A cysteine near the end of a β-strand marks one edge of this site on a RidA family protein from Moorena, and a helix runs alongside the strand. The binder is a 67-residue minibinder. All structures and effects on binding described here come from computation, not experiment.

Target sequence: MGKRTLQTKQVMENLKLVLDHAGTSFEQVVMTRIFLTDFRYYQTVNDLYASYFNNRLPCRTTVGVMGLAGNGDIEIDLIVYCGD

Starting binder sequence: DRWARLAEGLRVRTPSGEVRFPPRPDSDPSRDRVELPPAPELGIERLILSRDAAGRPYIEIRAYSLN

The predicted pose of the binder on its target:
């Protein structure tokens, strides 16, 4: 399993833990922003990200950037409703 | 009620232990926005609890890859 695959899975699993404990889920995400320092891995990140959603994907912006804080490789931002 | 619970903070159980997001001391739930501290061990840089104009609670999260 390649490094970007592991990094993406780790980010998504940690997001899942936080959402689960907040009483919500990926199905309540209304917007996602993904930032990559190396766009060659776009498809790998996209496929893993999409695998966490069951119905439809939320609106998303994905861009390549020159760098991320802390020398990170991947940033994922979410806006998530906390249900009814 | 869910807003009030989340505004008191969040505790997340992981395989390696519990990660806490206690409310910041300067948080004011009456202002419809409460920021919780970052959790580097989960790659969470920012976690904000908010309400929209209709009063519905939502979360803004910023997460980074870990190494």
């Amino acid at each position: 399993m390649g490094k970007r695959t592991l990094q993406t899975k780790q980010v998504m699993e940690n997001l899942k833990l936080v959402l689960d404990h907040a009483g919500t889920s990926f199905e309540q995400v209304v917007m996602t922003r993904i930032f990559l320092t190396d766009f060659r891995y776009y498809q790998t990140v996209n496929d893993l990200y999409a695998s966490y959603f069951n119905n439809r994907l939320p609106c998303r912006t994905t861009v390549g950037v020159m760098g991320l804080a802390g020398n990170g490789d991947i940033e994922i931002d979410l806006i998530v409703y906390c249900g009814d | 009620d869910r807003w009030a619970r989340l505004a008191e903070g969040l505790r997340v159980r992981t395989p390696s232990g519990e990660v806490r997001f206690p409310p910041r001391p300067d948080s004011d739930p009456s202002r419809d926005r409460v920021e919780l501290p970052p959790a580097p061990e989960l790659g969470i840089e920012r976690l904000i609890l908010s309400r929209d104009a209709a009063g519905r609670p939502y979360i803004e999260i910023r997460a980074y890859s870990l190494n």

Binder residues 57 to 65 pair backbone to backbone with the target strand spanning Ile74 to Cys82, while other binder side chains cover the target helix from Gln7 to Ala22. Each variant is made from and compared with the parent sequence, the best design up to that point.

Engineered into the starting sequence, p.Gly43Leu is predicted to tighten binding. Binder Gly43 has no stable target contact, and the leucine only grazes target Gln10 and Asn14. However, binder Phe21 and Ile61 now reach target Val18, and Ile61 also meets target Leu78. Replacing a flexible glycine may steady the strand and seat nearby side chains. The swap is carried forward.

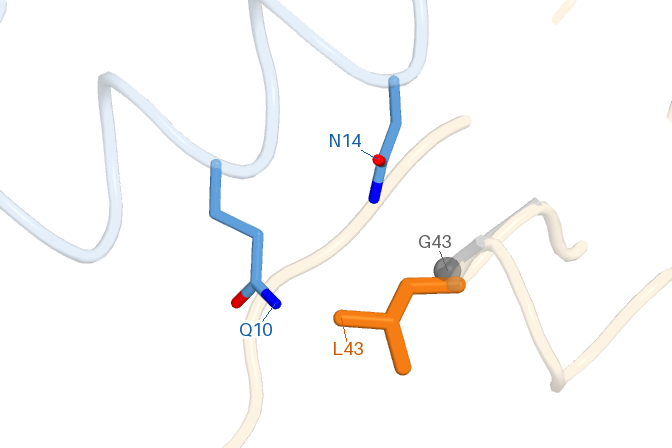
The p.Gly43Leu swap beside target Gln10 and Asn14, with the old residue gray, the new side chain orange and target residues blue. Here and below, any dashes link polar atoms that lie close in one sampled model; the text follows the consensus of the predictions, so the two can differ.

Against the target, p.Leu10Thr/p.Leu42Asn is predicted to perform far worse than the parent sequence. Binder Leu10 rests against target Ala22, and binder Leu42 against target Asn14, with a backbone hydrogen bond as well. Neither polar replacement keeps a lasting contact. Lost nonpolar cover over the helix is a likely cause, though the swaps cannot be judged separately.

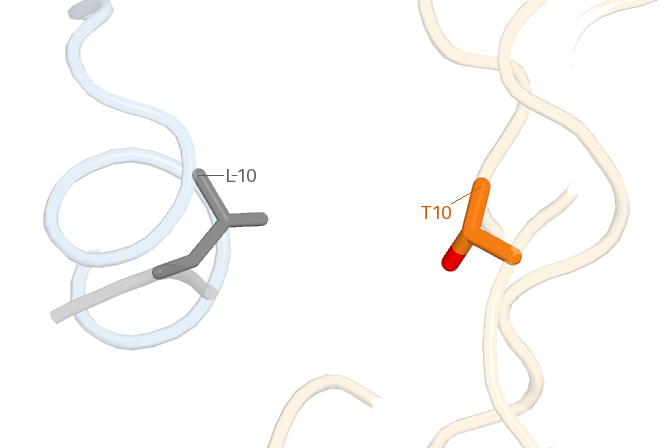
The p.Leu10Thr swap, with the old binder overlaid on the new pose and no target residue near enough to draw.

The p.Ser65Trp swap lowers predicted affinity. Binder Ser65 touches target Gln7, and its hydroxyl hydrogen-bonds to the backbone of target Asp73 and Ile74. Tryptophan maintains strand pairing and reaches target Gln10, but the hydroxyl bonds disappear. Extra bulk apparently cannot replace a small, well-placed polar group.

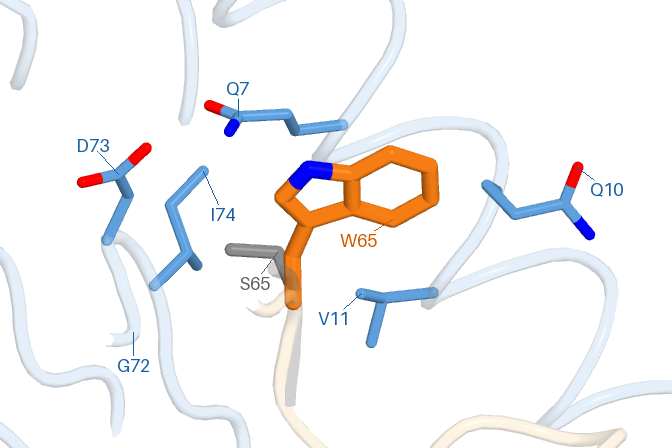
The p.Ser65Trp swap among target Gln7, Gln10, Asp73 and Ile74.

Introduced into the parent sequence, p.Leu43Phe/p.Asp52Asn roughly preserves modelled binding. Binder Phe43 skims target Gln10 and Asn14 just as leucine does. Binder Asn52 gives up the aspartate's hydrogen bond and packing with target Tyr81, while binder Tyr58 gains target Val30 and Val80. These changes may offset one another, and the parent sequence is retained.

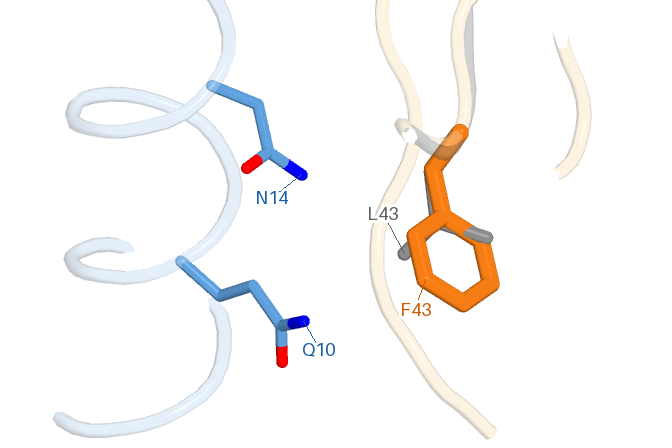
The p.Leu43Phe swap beside target Gln10 and Asn14.

The p.Ile44Val variant is expected to perform worse than the parent sequence. Binder Ile44 sits against target Val18, which valine, one carbon smaller, only just reaches. This nonpolar patch seems to need the longer side chain.

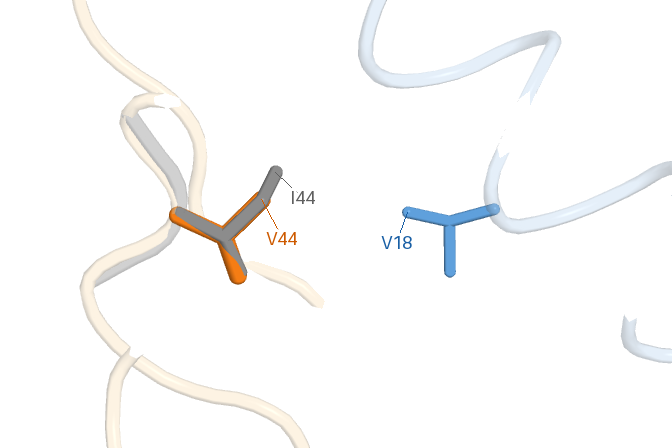
The p.Ile44Val swap facing target Val18.

With p.Leu47Phe/p.Glu60Arg, computed affinity drops sharply. Binder Leu47 contacts target Val18, but phenylalanine does not, and binder Phe21 loses Val18 too. Binder Glu60 only brushes target Leu78 and Ile79, whereas arginine leans on Ile79 and brings positive charge near target Arg33. Poorer packing, charge repulsion or both could be responsible.

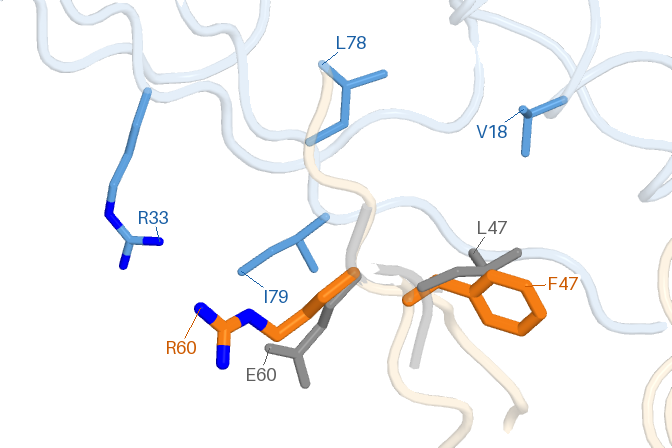
The p.Leu47Phe/p.Glu60Arg swaps with target Val18, Arg33, Leu78 and Ile79.

Engineered into the parent sequence, p.Val12Arg/p.Ile59Val/p.Ser65Arg is predicted to loosen binding greatly. No reliable bound arrangement emerges, so the new contacts are unknown. In the parent sequence, Val12 covers target Leu17, Val18 and His21, Ile59 pairs with target Val80 and touches Cys82, and Ser65 supplies its hydroxyl bonds. Long, charged arginines may fit poorly in place of small residues, but no swap is isolated.

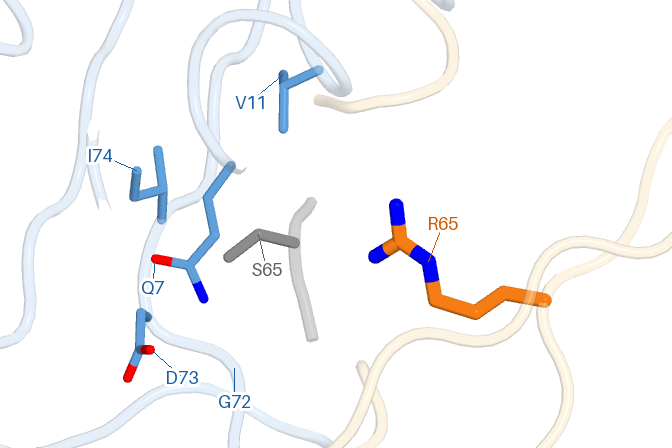
The p.Ser65Arg swap, overlaid on the earlier design's pose, near target Gln7, Val11, Asp73 and Ile74.

Against the target, p.Ser65Phe fares far worse than the parent sequence in the prediction. Here too the complex cannot be modelled with confidence. Like tryptophan, phenylalanine adds a ring and removes the hydroxyl that bonds to target Asp73 and Ile74, supporting the inference that this spot suits a small hydrogen-bond donor.

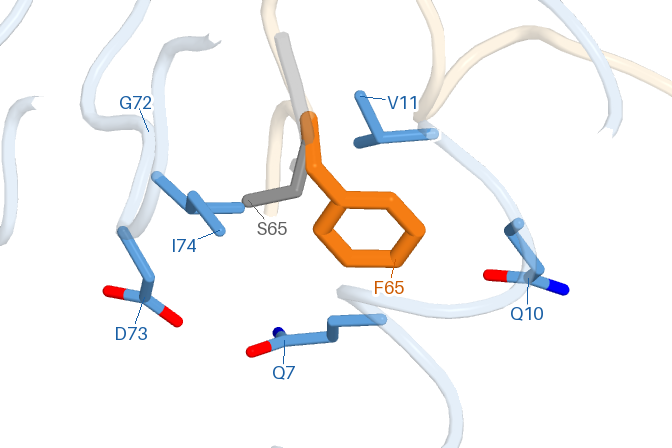
The p.Ser65Phe swap among target Gln7, Gln10, Asp73 and Ile74.

The p.Leu42His/p.Pro57Trp/p.Ala63Tyr combination greatly lowers predicted affinity. Binder His42 loses leucine's hold on target Asn14. Binder Trp57 adds a backbone bond to target Gly83 but lacks proline's packing against Cys82. Binder Tyr63 extends beyond alanine's partner, target Leu15, to Val11 and Asn14, hydrogen-bonding to the latter. Binder Leu10 and Val12 meanwhile lose target Ala22 and His21, respectively, suggesting that added bulk shifts the binder along the helix.

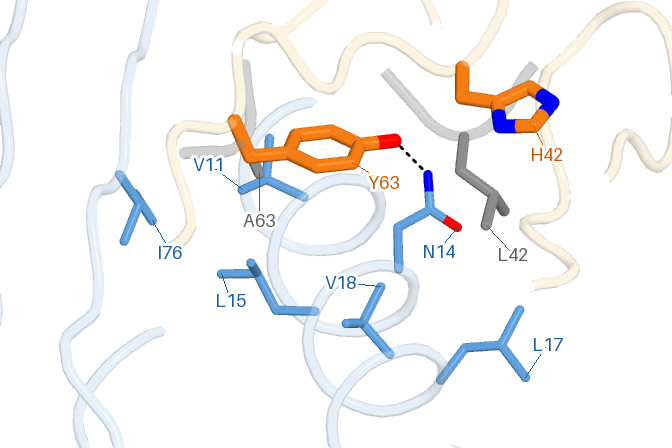
The p.Leu42His/p.Ala63Tyr swaps with target Val11, Asn14, Leu15 and Ile76.

Placed in the parent sequence, p.Thr14Met/p.Ile61Val substantially weakens modelled binding. Binder Met14 loses threonine's contact with target Leu17, as does neighbouring binder Val12. Binder Val61 keeps isoleucine's partners, target Leu15, Val18 and Leu78, though it may fill the space between them less fully. Either swap could underlie the loss.

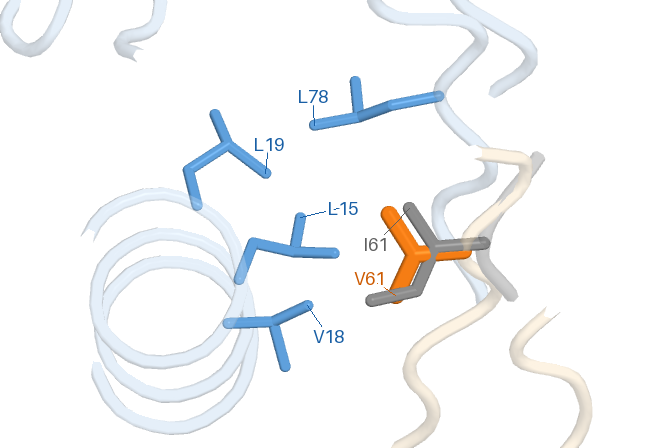
The p.Ile61Val swap among target Leu15, Val18, Leu19 and Leu78.

The p.Arg2Phe variant is predicted to perform worse than the parent sequence. Binder Arg2 hydrogen-bonds to the backbone of target Gly23 and Cys82. Phenylalanine touches target Ala22 and Cys82 but cannot donate such bonds, and binder Leu6 and Pro57 lose their packing against Cys82. The arginine probably fastens this end of the interface.

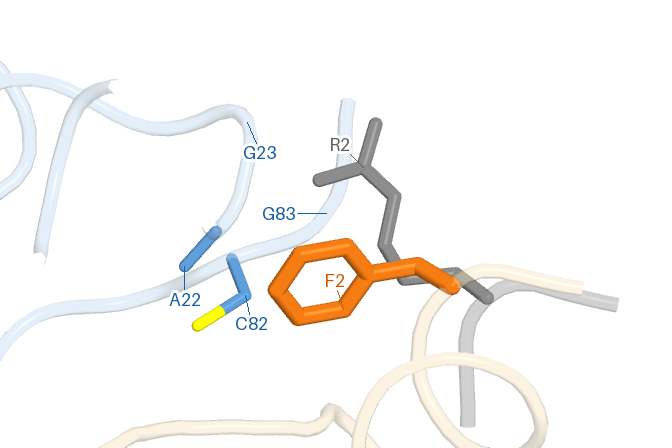
The p.Arg2Phe swap near target Ala22, Gly23, Cys82 and Gly83.

With p.Arg13Phe/p.Tyr58Pro, expected affinity falls steeply. The complex has no trustworthy model. In the parent sequence, Arg13 bonds through its backbone to target His21, and Tyr58 lies over target Ile79 and Tyr81. Proline lacks an amide hydrogen and restricts the backbone, so it could distort the binder's pairing strand.

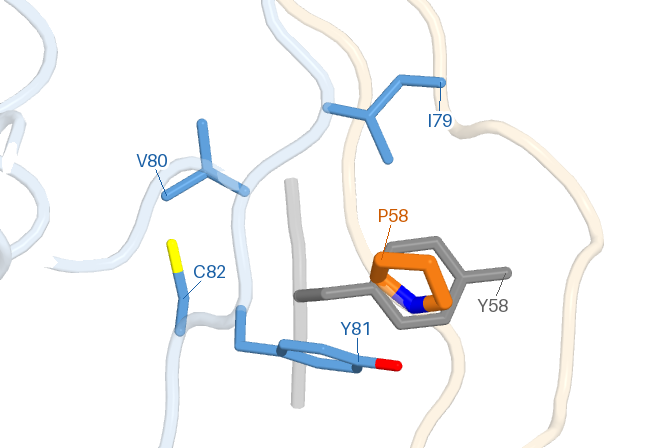
The p.Tyr58Pro swap opposite target Ile79, Val80, Tyr81 and Cys82.

Engineered into the parent sequence, p.Arg13Phe/p.Tyr58Lys loosens predicted binding. Binder Phe13 retains the backbone bond to target His21, while binder Lys58 keeps target Tyr81 but loses Ile79, perhaps for want of a broad ring. This variant differs from the preceding one only at position 58, so proline accounts for the steeper decline there.

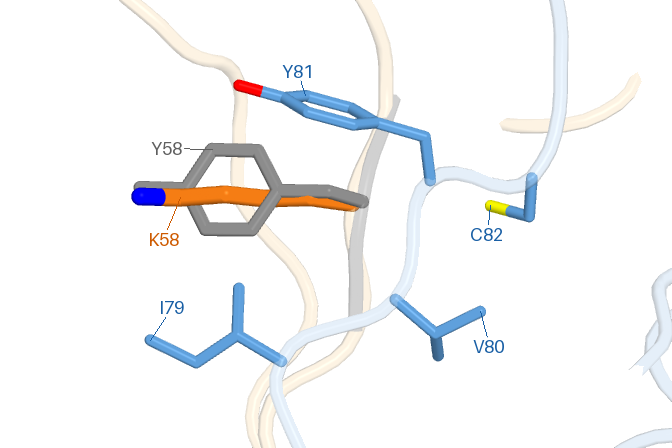
The p.Tyr58Lys swap opposite target Ile79, Val80, Tyr81 and Cys82.

Against the target, p.Glu45Tyr is computed to do worse than the parent sequence. Binder Glu45 lies near the similarly charged target Glu75, and tyrosine replaces that repulsion with packing and a hydrogen bond. Yet binder Arg62 loses its salt bridge to Glu75 and approaches target Arg33. The neighbouring ion pair seems to be worth more than the local repair.

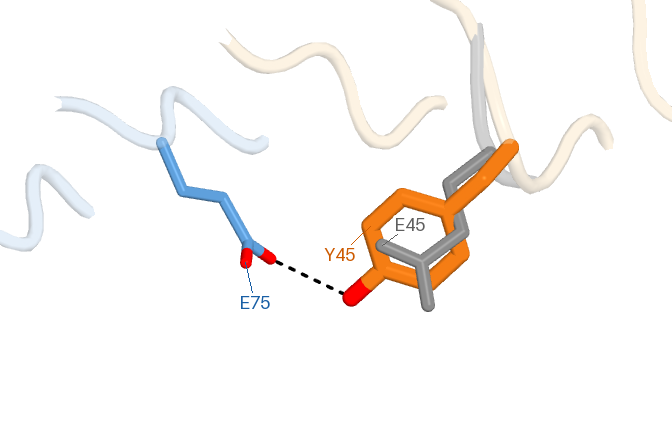
The p.Glu45Tyr swap beside target Glu75.

The p.Ile44Phe/p.Arg62Glu pair strongly reduces predicted affinity. Binder Phe44 extends its reach from target Val18 to Asn14 and Leu15, although binder Phe21 loses Val18. Binder Glu62 turns the arginine's salt bridges with target Glu75 and Asp77 into like-charge encounters. Charge reversal is a plausible cause, but crowding by phenylalanine may contribute.

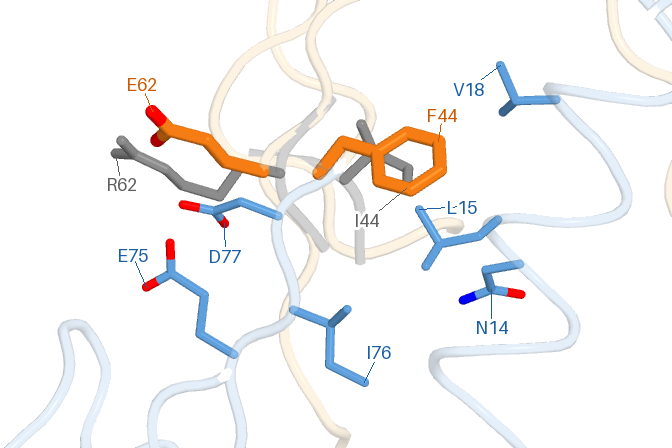
The p.Ile44Phe/p.Arg62Glu swaps with target Asn14, Leu15, Val18, Glu75 and Asp77.

Added to the parent sequence, p.Arg2Phe/p.Leu66Val/p.Asn67His weakens modelled binding. Binder Phe2 again lacks the arginine's hydrogen bonds. Binder Val66 preserves a backbone bond to target Gln7, and binder His67 trades asparagine's contacts with target Lys3 and Asn71 for a hydrogen bond to Asp73. The outcome resembles that of p.Arg2Phe alone, so the tail swaps offer no evident rescue.

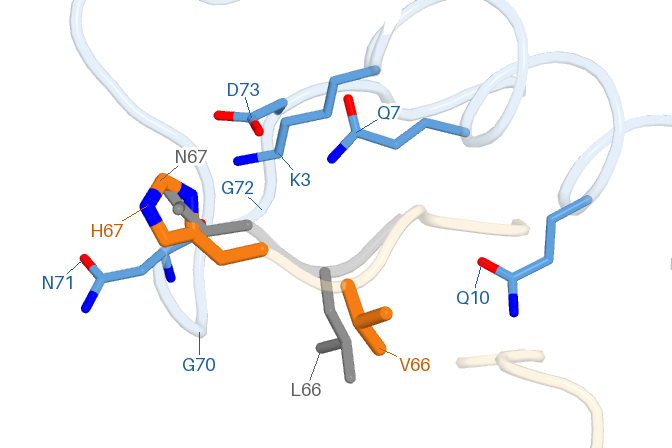
The p.Leu66Val/p.Asn67His swaps near target Lys3, Gln7, Asn71 and Asp73.

The p.Val12Ala/p.Leu43Ile variant is predicted to perform far worse than the parent sequence. Binder Ala12 loses valine's contacts with target Leu17, Val18 and His21, and binder Arg13 loses its backbone bond to His21. Binder Ile43 stays peripheral, grazing target Asn14 but no longer Gln10. The shortened residue 12 is the likelier cause, though it is not tested alone.

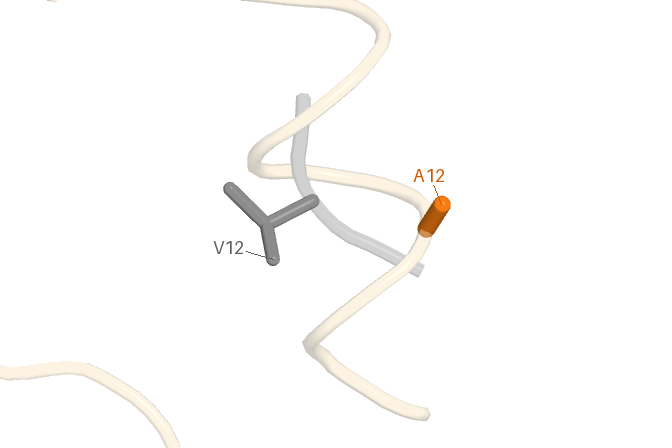
The p.Val12Ala swap, with the old binder overlaid on the new pose and no target residue near enough to draw.

The p.Pro57Ile/p.Leu66Glu pair raises predicted affinity. Binder Ile57 extends proline's packing and backbone pairing from target Cys82 to Gly83, while binder Glu66 keeps the backbone bond to target Gln7. Binder Asp52 lets go of target Tyr81, and binder Leu6 of Cys82. Longer strand pairing may help, although Trp57 makes the same bond in a much weaker variant, and neither swap is isolated. Both are carried forward.

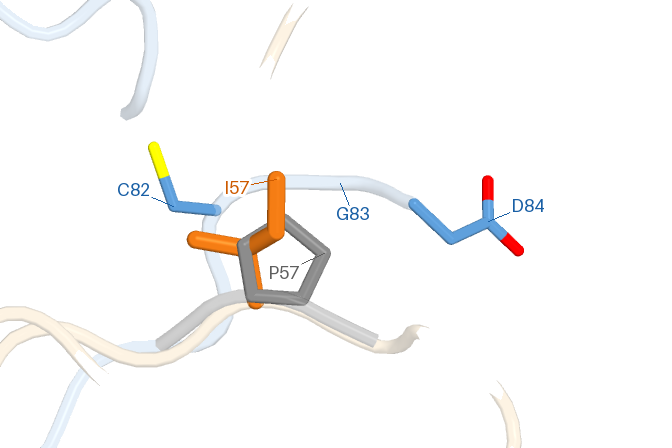
The p.Pro57Ile swap beside target Cys82, Gly83 and Asp84.

Engineered into this new parent sequence, p.Ser16Ala/p.Ser27Ala/p.Arg31Ala is predicted to tighten binding. These binder loop positions have no persistent target contact before or after, so the contacts do not explain the gain. The swaps are kept.

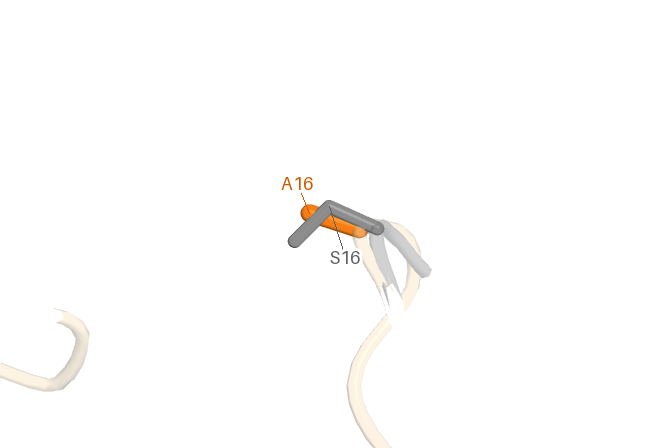
The p.Ser16Ala swap, with no target residue near enough to draw.

The best design overall is therefore p.Ser16Ala/p.Ser27Ala/p.Arg31Ala/p.Gly43Leu/p.Pro57Ile/p.Leu66Glu. It is predicted to bind far better than the starting sequence, through a confidently modelled interface in which binder Leu43 rests against target Gln10 and binder Glu66 hydrogen-bonds to it.

Final binder sequence: DRWARLAEGLRVRTPAGEVRFPPRPDADPSADRVELPPAPELLIERLILSRDAAGRIYIEIRAYSEN

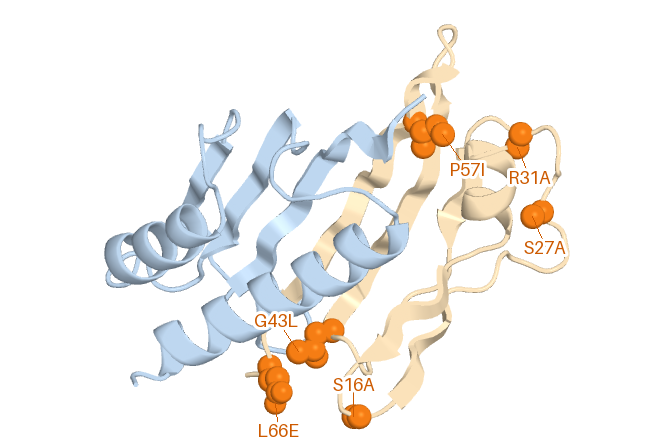
The whole final complex, with the target pale blue, the binder pale orange and side chains that differ from the start as orange spheres.

The predictions favor a binder strand paired along target Ile74 to Gly83, with isoleucines at binder positions 57, 59 and 61 and tyrosine at 58. They favor hydrogen-bond donors at both ends: binder Arg2 for the backbone around target Gly23 and Cys82, and the small binder Ser65 for that of Asp73 and Ile74. The target's acidic Glu75 and Asp77 are best matched by binder Arg62. The target helix, especially around Val18, prefers fitted aliphatic side chains such as binder Leu10, Val12, Leu42, Ile44 and Leu47, with leucine preferred to glycine at 43, although several of these preferences rest on combined swaps. The predictions disfavor shrinking those side chains or making them polar, putting proline at binder position 58 or rings at 2 and 65, placing like charges near target Arg33 or opposite the acidic pair at position 62, and adding contacts that displace the salt bridge to Glu75.